User: The target is a bacterial putative oxidoreductase.

Target sequence: MFDINVFGVIRVTNAVLPVMRAQQSGRIVNLSSIVGLMPQPYMAIYSSTKFAIEGYSESLDHELREYGVRVLLVEPAWTSTAFEANALPVDRPIPAYEARRAGFAQYMAGAVSEGDAPAAVARQVVAAATDRRPRLRYPVGRTAGVAVMRRLAPAGVFDRQLRRANNLPA

Starting minibinder: MSSPIKKAQKRLEKLKKKPEIKNSPTGQYRIEISEDVLKDAEELAKKEGKEPPNIVFSFLGGEQMIIIGKDYKELLKKVEEVEKKQ

A model of the two together, with the target as the first chain:
Amino acid sequence: MFDINVFGVIRVTNAVLPVMRAQQSGRIVNLSSIVGLMPQPYMAIYSSTKFAIEGYSESLDHELREYGVRVLLVEPAWTSTAFEANALPVDRPIPAYEARRAGFAQYMAGAVSEGDAPAAVARQVVAAATDRRPRLRYPVGRTAGVAVMRRLAPAGVFDRQLRRANNLPA
Amino acid sequence: MSSPIKKAQKRLEKLKKKPEIKNSPTGQYRIEISEDVLKDAEELAKKEGKEPPNIVFSFLGGEQMIIIGKDYKELLKKVEEVEKKQ
């Protein structure tokens, strides 16, 4: 998962940046996720890859502005594409977690049903591609609220809200 | 029937509309764009009086990257070279 999702992004980025620097123009729009801001229980590796993309993109965006190049993030909550593409590989099964895995499966079924429409993701991609003064982050749907809560809520409040949203014990 | 599974299946059918450039040499990458997403982007650019973007899509493990530049053919060539080395 990391080899494709993180190091693949880095390899492609390294290949295209010399061209973009020579052109003094270009944008890379990385598709991140709500789980790059709020890790999802039972998806530790997948969440980690999205956190890595968030940090990598922000660091590069600062470095490349003098070349007229931007590295930006679109952050959907959940999409049917993200659900299917990952085949929801739960981290290695642990028998002690069997009841919580059932709760996770129920959560994922609801999340896919309420996922962002392709048009909503497309609008944020177009904004990232065309805004004259682009923002680093383009959250889609619910991700905007999570981003605000992550920045402003006390850590204990955020912890409780995350556990509640995932049907974890208090 | 409007079950959550049926809703997900309908979304998958919409996402199957893809650009012509699809396969990496190693099979590790797919280049995908929904035609609906592309049309929405072009329509929005026209509506706002902007030029349509030059969009090069490179999807790594799904919808992970979109690459935008003046010469998308040269950018795509570089992406394909990375894929061949894998």

Model: All structures and binding outcomes discussed here are computed predictions, not measurements.

User: Is the E63K variant worth synthesizing if my goal is tighter binding?

Model: Binder Glu63, on the second strand, only grazes target Leu31. Yes, it is likely worth making, as predicted binding improves. Lys63 also just grazes Leu31, while the binder shifts and its Ile66 loses contact with target Val29. These contacts don't explain the gain. E63K becomes the current lead.

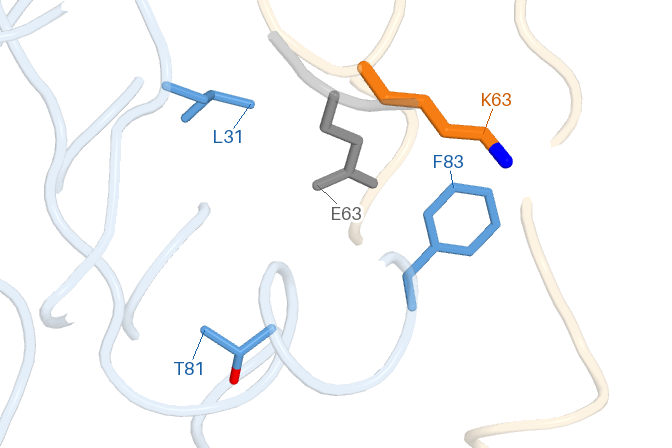
E63K near target Leu31, Thr81 and Phe83, with the old side chain gray, the new one orange and target residues blue. Here and below, any dashes link polar atoms that lie close in one sampled model; the text counts only contacts that most of the models share.

User: Could Q64L+M65T boost binding?

Model: On that strand, Gln64 hydrogen-bonds to target Asn5 and pairs backbones with target Leu31, while Met65 rests against target Val9 and Val12. No, predicted binding weakens. No reliable bound arrangement emerges. Losing the polar amide or shortening the hydrophobic side chain could each be responsible.

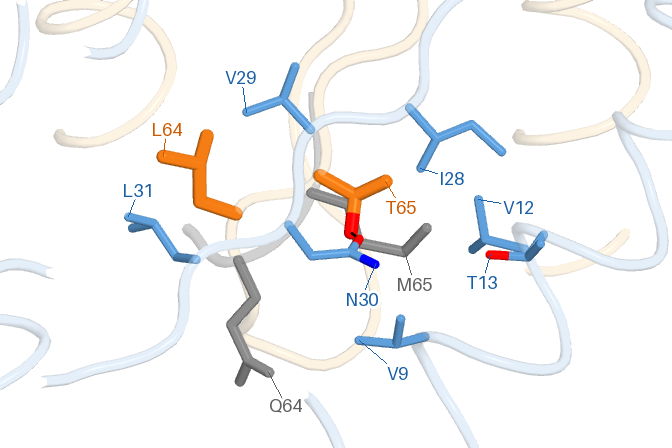
Q64L+M65T near target Val9, Val12 and Leu31.

User: Does R11I reduce the binder's predicted affinity?

Model: Binder Arg11, in the first helix, has no lasting target contact. No, predicted affinity stays about the same. Isoleucine makes no steady contact either, which probably explains the indifference. The binder shifts, bringing its Leu60 against target Val12 and its Ile67 off target Val16. The current lead stands.

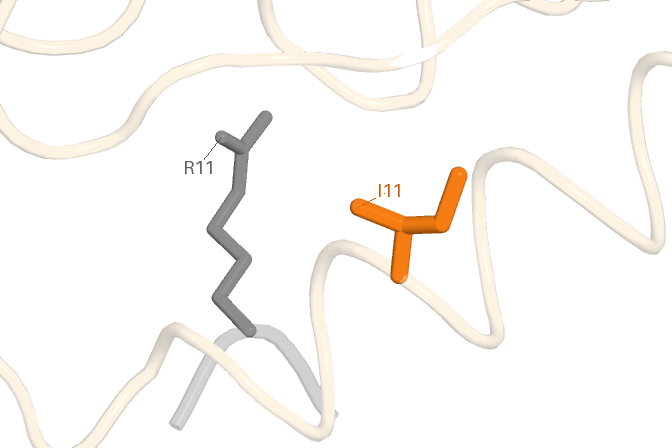
R11I, with the old binder overlaid on the new pose and no target residue near enough to draw.

User: Is K63I+M65I+K70S worth making for tighter binding?

Model: Binder Lys63 brushes target Leu31, Met65 covers target Val9 and Val12, and loop residue Lys70 leans on target Ser25. No, it is predicted to bind far worse. The binder has no convincing placement. Branched isoleucine may fit poorly where flexible methionine lay, but no mutation can be singled out.

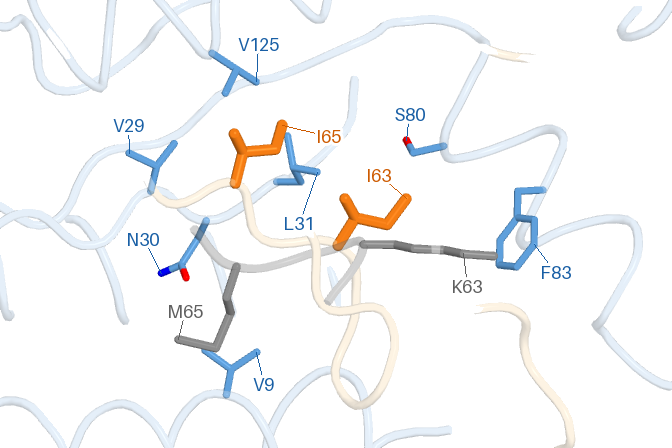
M65I and K63I overlaid on the earlier pose, near target Val9, Val29 and Leu31.

User: Could R11H+Q64Y strengthen binding?

Model: Binder Arg11 has no steady partner, whereas Gln64 hydrogen-bonds to target Asn5 and Leu31. No, binding is expected to fall. The modelled complex is too uncertain to give contacts. Both variants replacing Gln64 fare worse, hinting that this site suits a slim polar side chain, though neither isolates it.

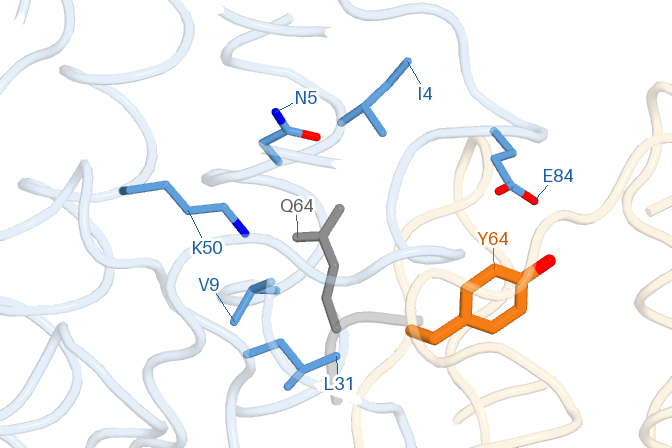
Q64Y near target Asn5, Leu31 and Lys50.

User: Does I67V lower predicted affinity?

Model: Binder Ile67, on the second strand, sits against target Val16. Yes, predicted affinity drops, and the binder no longer docks reliably. Valine is only one carbon smaller, so this hydrophobic patch may need isoleucine's full reach.

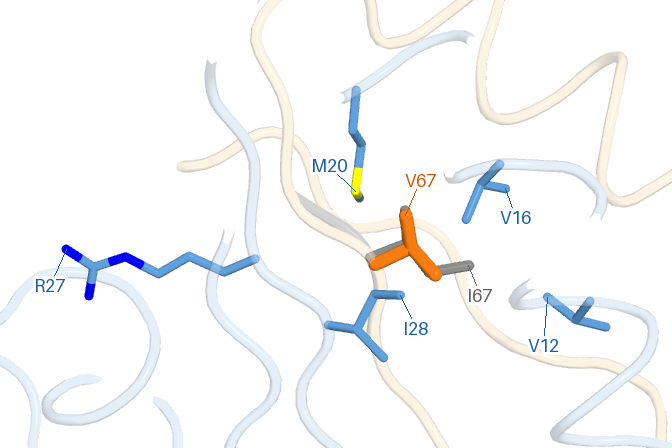
I67V near target Val12, Val16, Met20 and Ile28.

User: Would L60I+I67G be worth synthesizing?

Model: Binder Leu60, on the first strand, skims target Ile4, and Ile67 meets target Val16. No, it is expected to bind worse, with no dependable placement. Glycine removes the side chain and tends to loosen strands. That fits the valine result at position 67, although L60I may contribute.

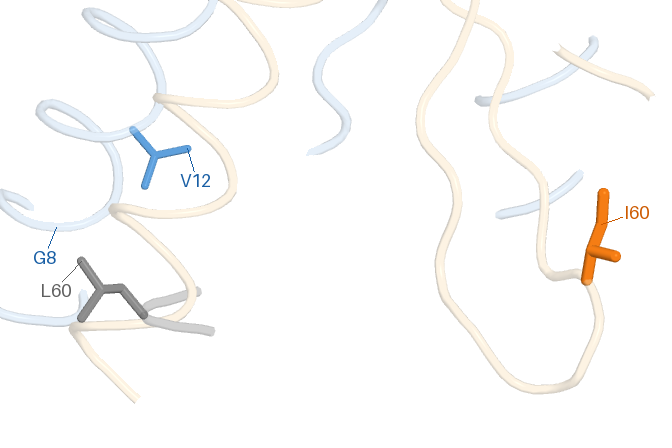
L60I overlaid on the earlier pose, beside target Gly8 and Val12.

User: Could R11H alone boost binding?

Model: Binder Arg11 holds no steady target contact. No, predicted binding stays level. Histidine finds no lasting partner either, though a shift puts binder Leu60 against target Gly8 and Val12 and lets Gln64 hydrogen-bond to target Lys50. This points to Q64Y as the likely liability in the earlier pair. E63K remains the current lead.

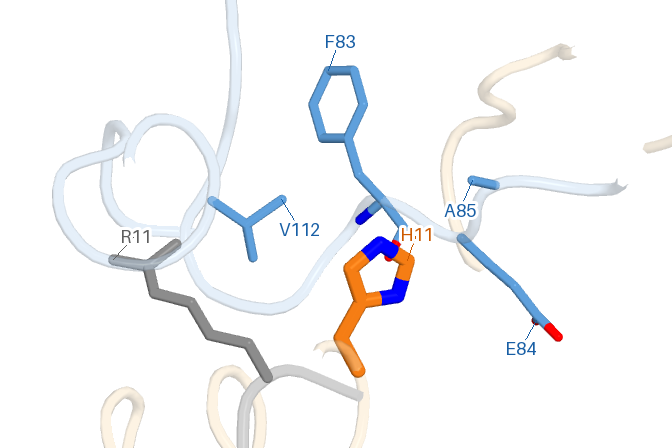
R11H, with the old binder overlaid on the new pose, near target Phe83, Glu84, Ala85 and Val112.

User: Does S34W+I68V reduce predicted affinity?

Model: Binder Ser34, in the third helix, has no stable target contact. Strand residue Ile68 pairs backbones with target Arg27 and lies against both it and target Ala129. No, predicted affinity rises greatly, making this the current lead.

Val68 keeps the backbone bond and the Ala129 contact, while Trp34 makes no steady target contact. The binder repositions: its Tyr29 now meets target Thr79 and Ser80 and hydrogen-bonds to the backbone of target Asp116, while its Gln64 releases target Asn5. Engaging that helix plausibly drives the gain, but either mutation could cause the shift.

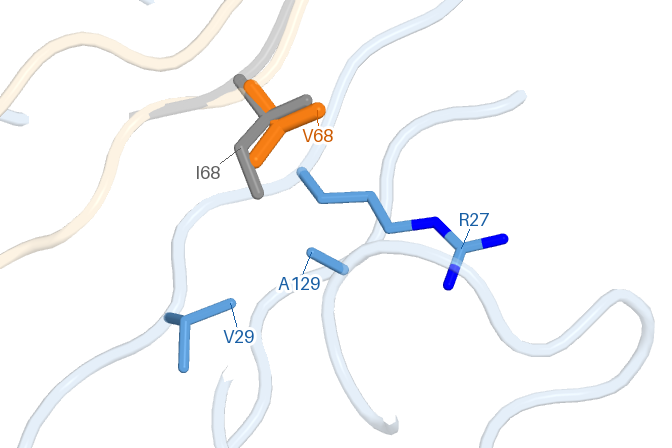
I68V near target Arg27, Val29 and Ala129.

User: Is A41V+K78R worth making for a tighter complex?

Model: Binder Ala41, in the third helix, hardly reaches target Val126, and Lys78, in the fourth, lies across target Ala15 and Val19. Probably not; predicted binding looks unchanged. Val41 rests on Val126, and Arg78 keeps lysine's contacts while hydrogen-bonding to Ala15's backbone. Binder Ile33 also reaches target Ala122, and Gln64 bonds to target Lys50. The extra contacts bring no evident benefit, and neither mutation is kept.

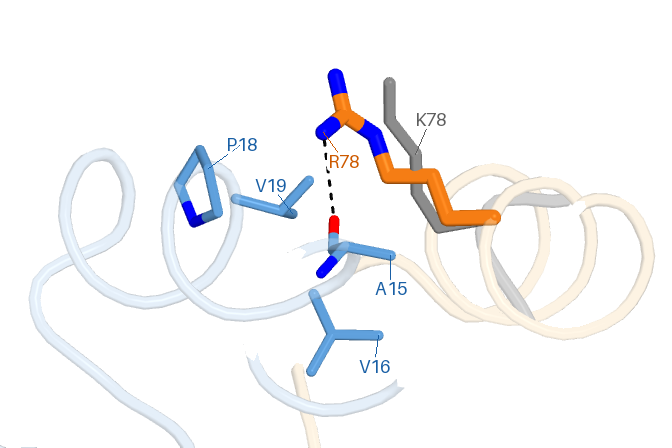
K78R near target Ala15, Val16, Pro18 and Val19.

User: Could E32D+G69M+V82A improve binding?

Model: In the binder, third-helix Glu32 contacts target Pro118, loop Gly69 brushes target Gly26, and fourth-helix Val82 sits on target Arg11 and Val12. No, predicted binding falls sharply, leaving no trustworthy complex. Alanine may give up hydrophobic packing, or methionine may crowd the loop, but the effects are entangled.

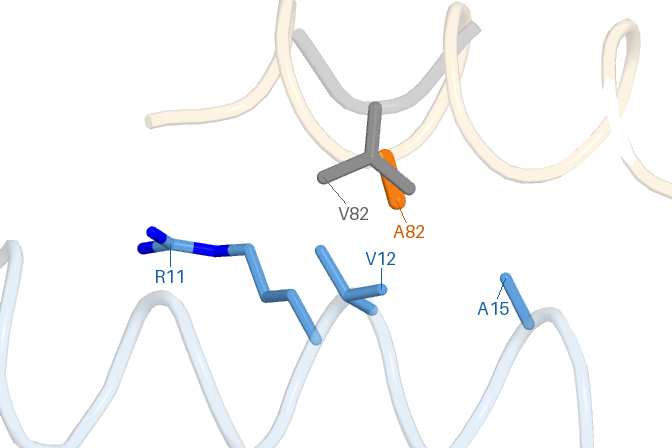
V82A near target Arg11, Val12 and Ala15.

User: Does L44K weaken predicted affinity?

Model: Binder Leu44, in the third helix, touches target Thr130. No, computed affinity is essentially unchanged. Lysine keeps that contact, hydrogen-bonds to Thr130 and forms a salt bridge with target Asp131. Binder Pro53 and Lys63 gain contacts with target Thr130 and Val9 respectively, while Ile67 leaves target Val16. The polar bonds may merely repay the cost of shedding water. The current lead keeps leucine.

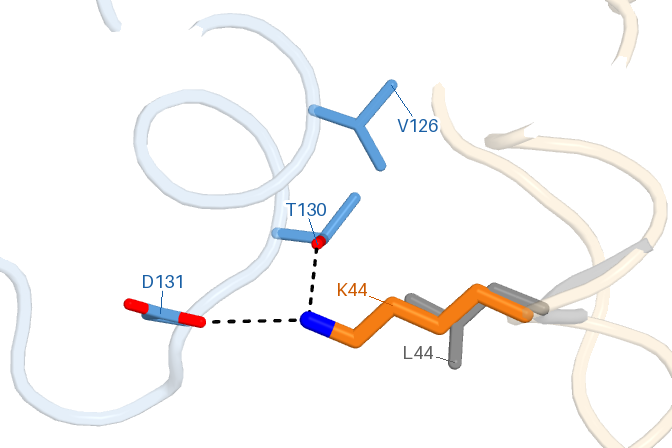
L44K near target Val126, Thr130 and Asp131.

User: Is Q9E worth synthesizing for tighter binding?

Model: Binder Gln9, in the first helix, has no persistent target contact. No, it is predicted to bind far worse. Glutamate has no such contact either. Binder Tyr29 loses target Ser80 and Pro53 gains target Thr130, but these small changes don't account for so large a drop.

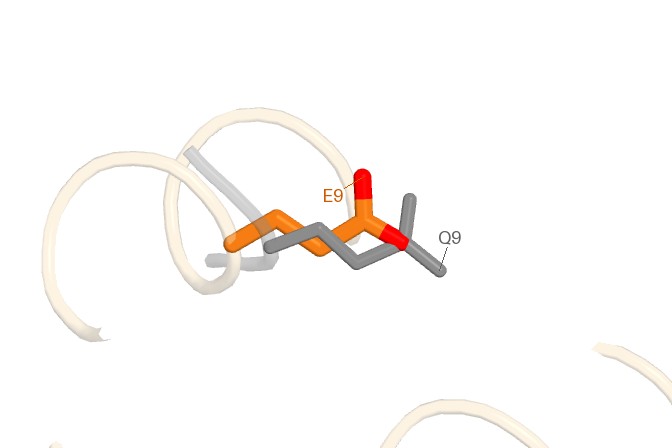
Q9E, with no target residue close enough to show.

User: Could R30V+E32L+L75V boost binding?

Model: In the binder's third helix, Arg30 forms a salt bridge with target Glu84, and Glu32 meets target Pro118. Fourth-helix Leu75 nestles among target Val16, Val19 and Met20. No, expected binding is much weaker. No clear docking emerges. Removing the salt bridge and shrinking a hydrophobic contact are plausible costs, though E32L may matter too.

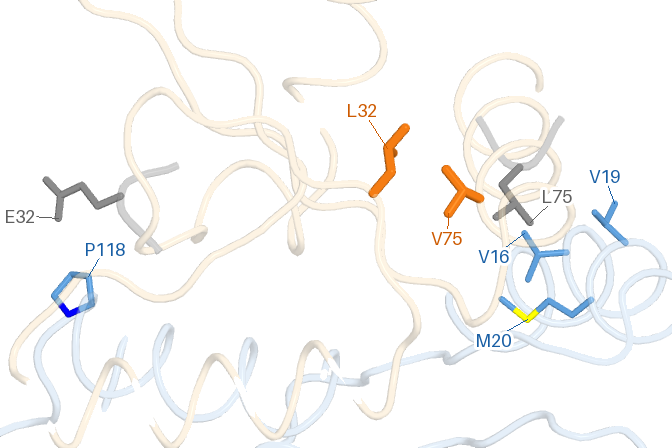
L75V and E32L overlaid on the earlier pose, near target Val16, Val19, Met20 and Pro118.

User: Does E32H+K50R reduce predicted affinity?

Model: Binder Glu32 rests on target Pro118, and the binder's own Lys50, in a loop, lies near the similarly positive target Arg132. Yes, predicted affinity falls steeply. His32 scarcely reaches Pro118. Arg50 contacts target Thr130 and hydrogen-bonds to its backbone, but remains near Arg132. Lost packing or lost negative charge at position 32 may be the cause, though neither mutation is isolated.

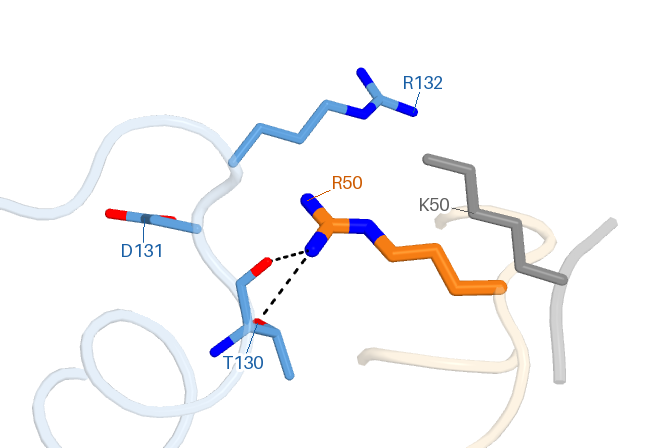
K50R near target Thr130, Asp131 and Arg132.

User: Is P25E+D36S+K63Q worth making?

Model: In the binder's third helix, Pro25 lies on target Phe83, and Asp36 touches target Ala119 and hydrogen-bonds to its backbone. Lys63 by now rests against target Asn5. Yes, predicted binding improves, and this becomes the current lead.

Gln63 fits against target Val9 and Ile53 and hydrogen-bonds to target Lys50 and the backbone of target Leu31. Glu25 sits near the likewise negative target Glu84, and Ser36 only skims target Ala119 and Ala122. Binder Pro53 gains target Thr130, while Leu60 loses target Val12. A neutral amide that both donates and accepts hydrogen bonds may suit the site beside a target lysine, but the gain belongs to the three mutations together.

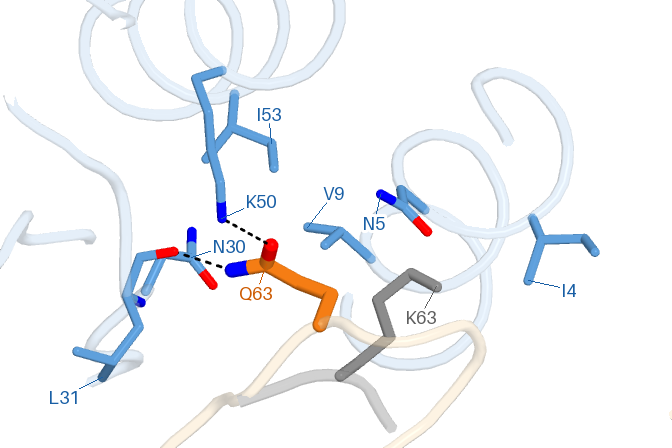
K63Q near target Val9, Leu31, Lys50 and Ile53.

User: Could E32D+L75S+Q86M strengthen binding?

Model: Binder Glu32 meets target Pro118, Leu75 covers target Val16, Val19 and Met20, and terminal Gln86 hydrogen-bonds to target Arg11. No, predicted binding stays level, so the mutations are not kept.

Asp32 retains Pro118, Ser75 only brushes Val16, and Met86 lies against target Ile4, Gly8 and Arg11. Binder Tyr29 gains target Phe83, while Thr26 and Leu60 lose their packing against target Glu84 and Gly8 respectively. New packing at the tail may offset the loss at position 75. Aspartate's tolerance here also casts suspicion on G69M or V82A in the earlier E32D variant.

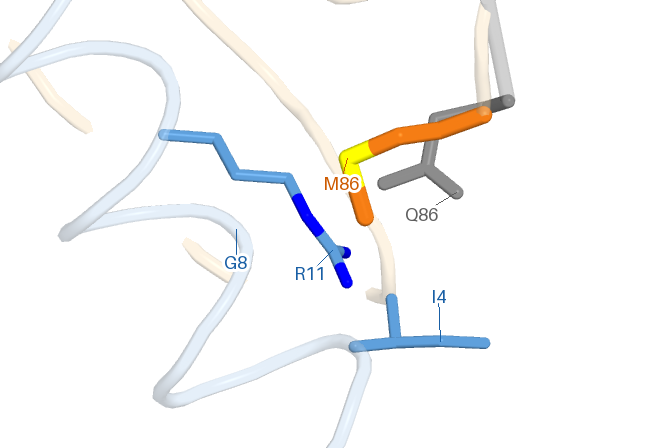
Q86M near target Ile4, Gly8 and Arg11.

User: Which design is best overall, and what does this target want from a binder?

Model: The best carries P25E+S34W+D36S+E63Q+I68V relative to the start. It is predicted to bind far better, with a confidently modelled interface.

Final sequence: MSSPIKKAQKRLEKLKKKPEIKNSETGQYRIEIWESVLKDAEELAKKEGKEPPNIVFSFLGGQQMIIVGKDYKELLKKVEEVEKKQ

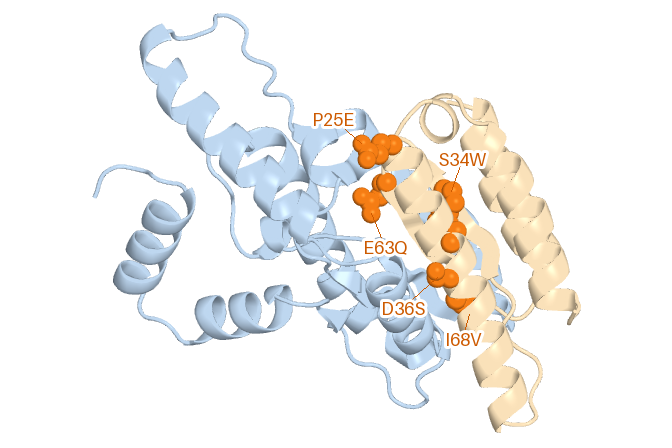
The final complex, with the target pale blue, the binder pale orange and side chains that differ from the start as orange spheres.

The predictions favor a binder strand that pairs with the target's own, joining the backbones of Gln64, Ile66 and Val68 to target Leu31, Val29 and Arg27. Along it, they favor glutamines at 63 and 64, methionine at 65 against target Val9 and Val12, and isoleucine over valine at 67.

Two binder helices extend the interface, largely through hydrophobic packing. In the third, aromatic Tyr29, an acidic residue at 32 and Ile33 gather around target Pro118, while Val37 covers target Ala122, Val125 and Val126. Trp34 is favored together with Val68. In the fourth, Leu75, the long side chain of Lys78 and Val82 cover the target helix from Arg11 to Met20.

The predictions argue against shortening binder Ile67 or placing glutamate at binder position 9. Less certainly, because the evidence comes from combined mutations, they disfavor leucine or tyrosine at 64, threonine or isoleucine at 65, and losing the acid at 32. Extra contacts at binder positions 41, 44 and 78 bring no clear predicted gain.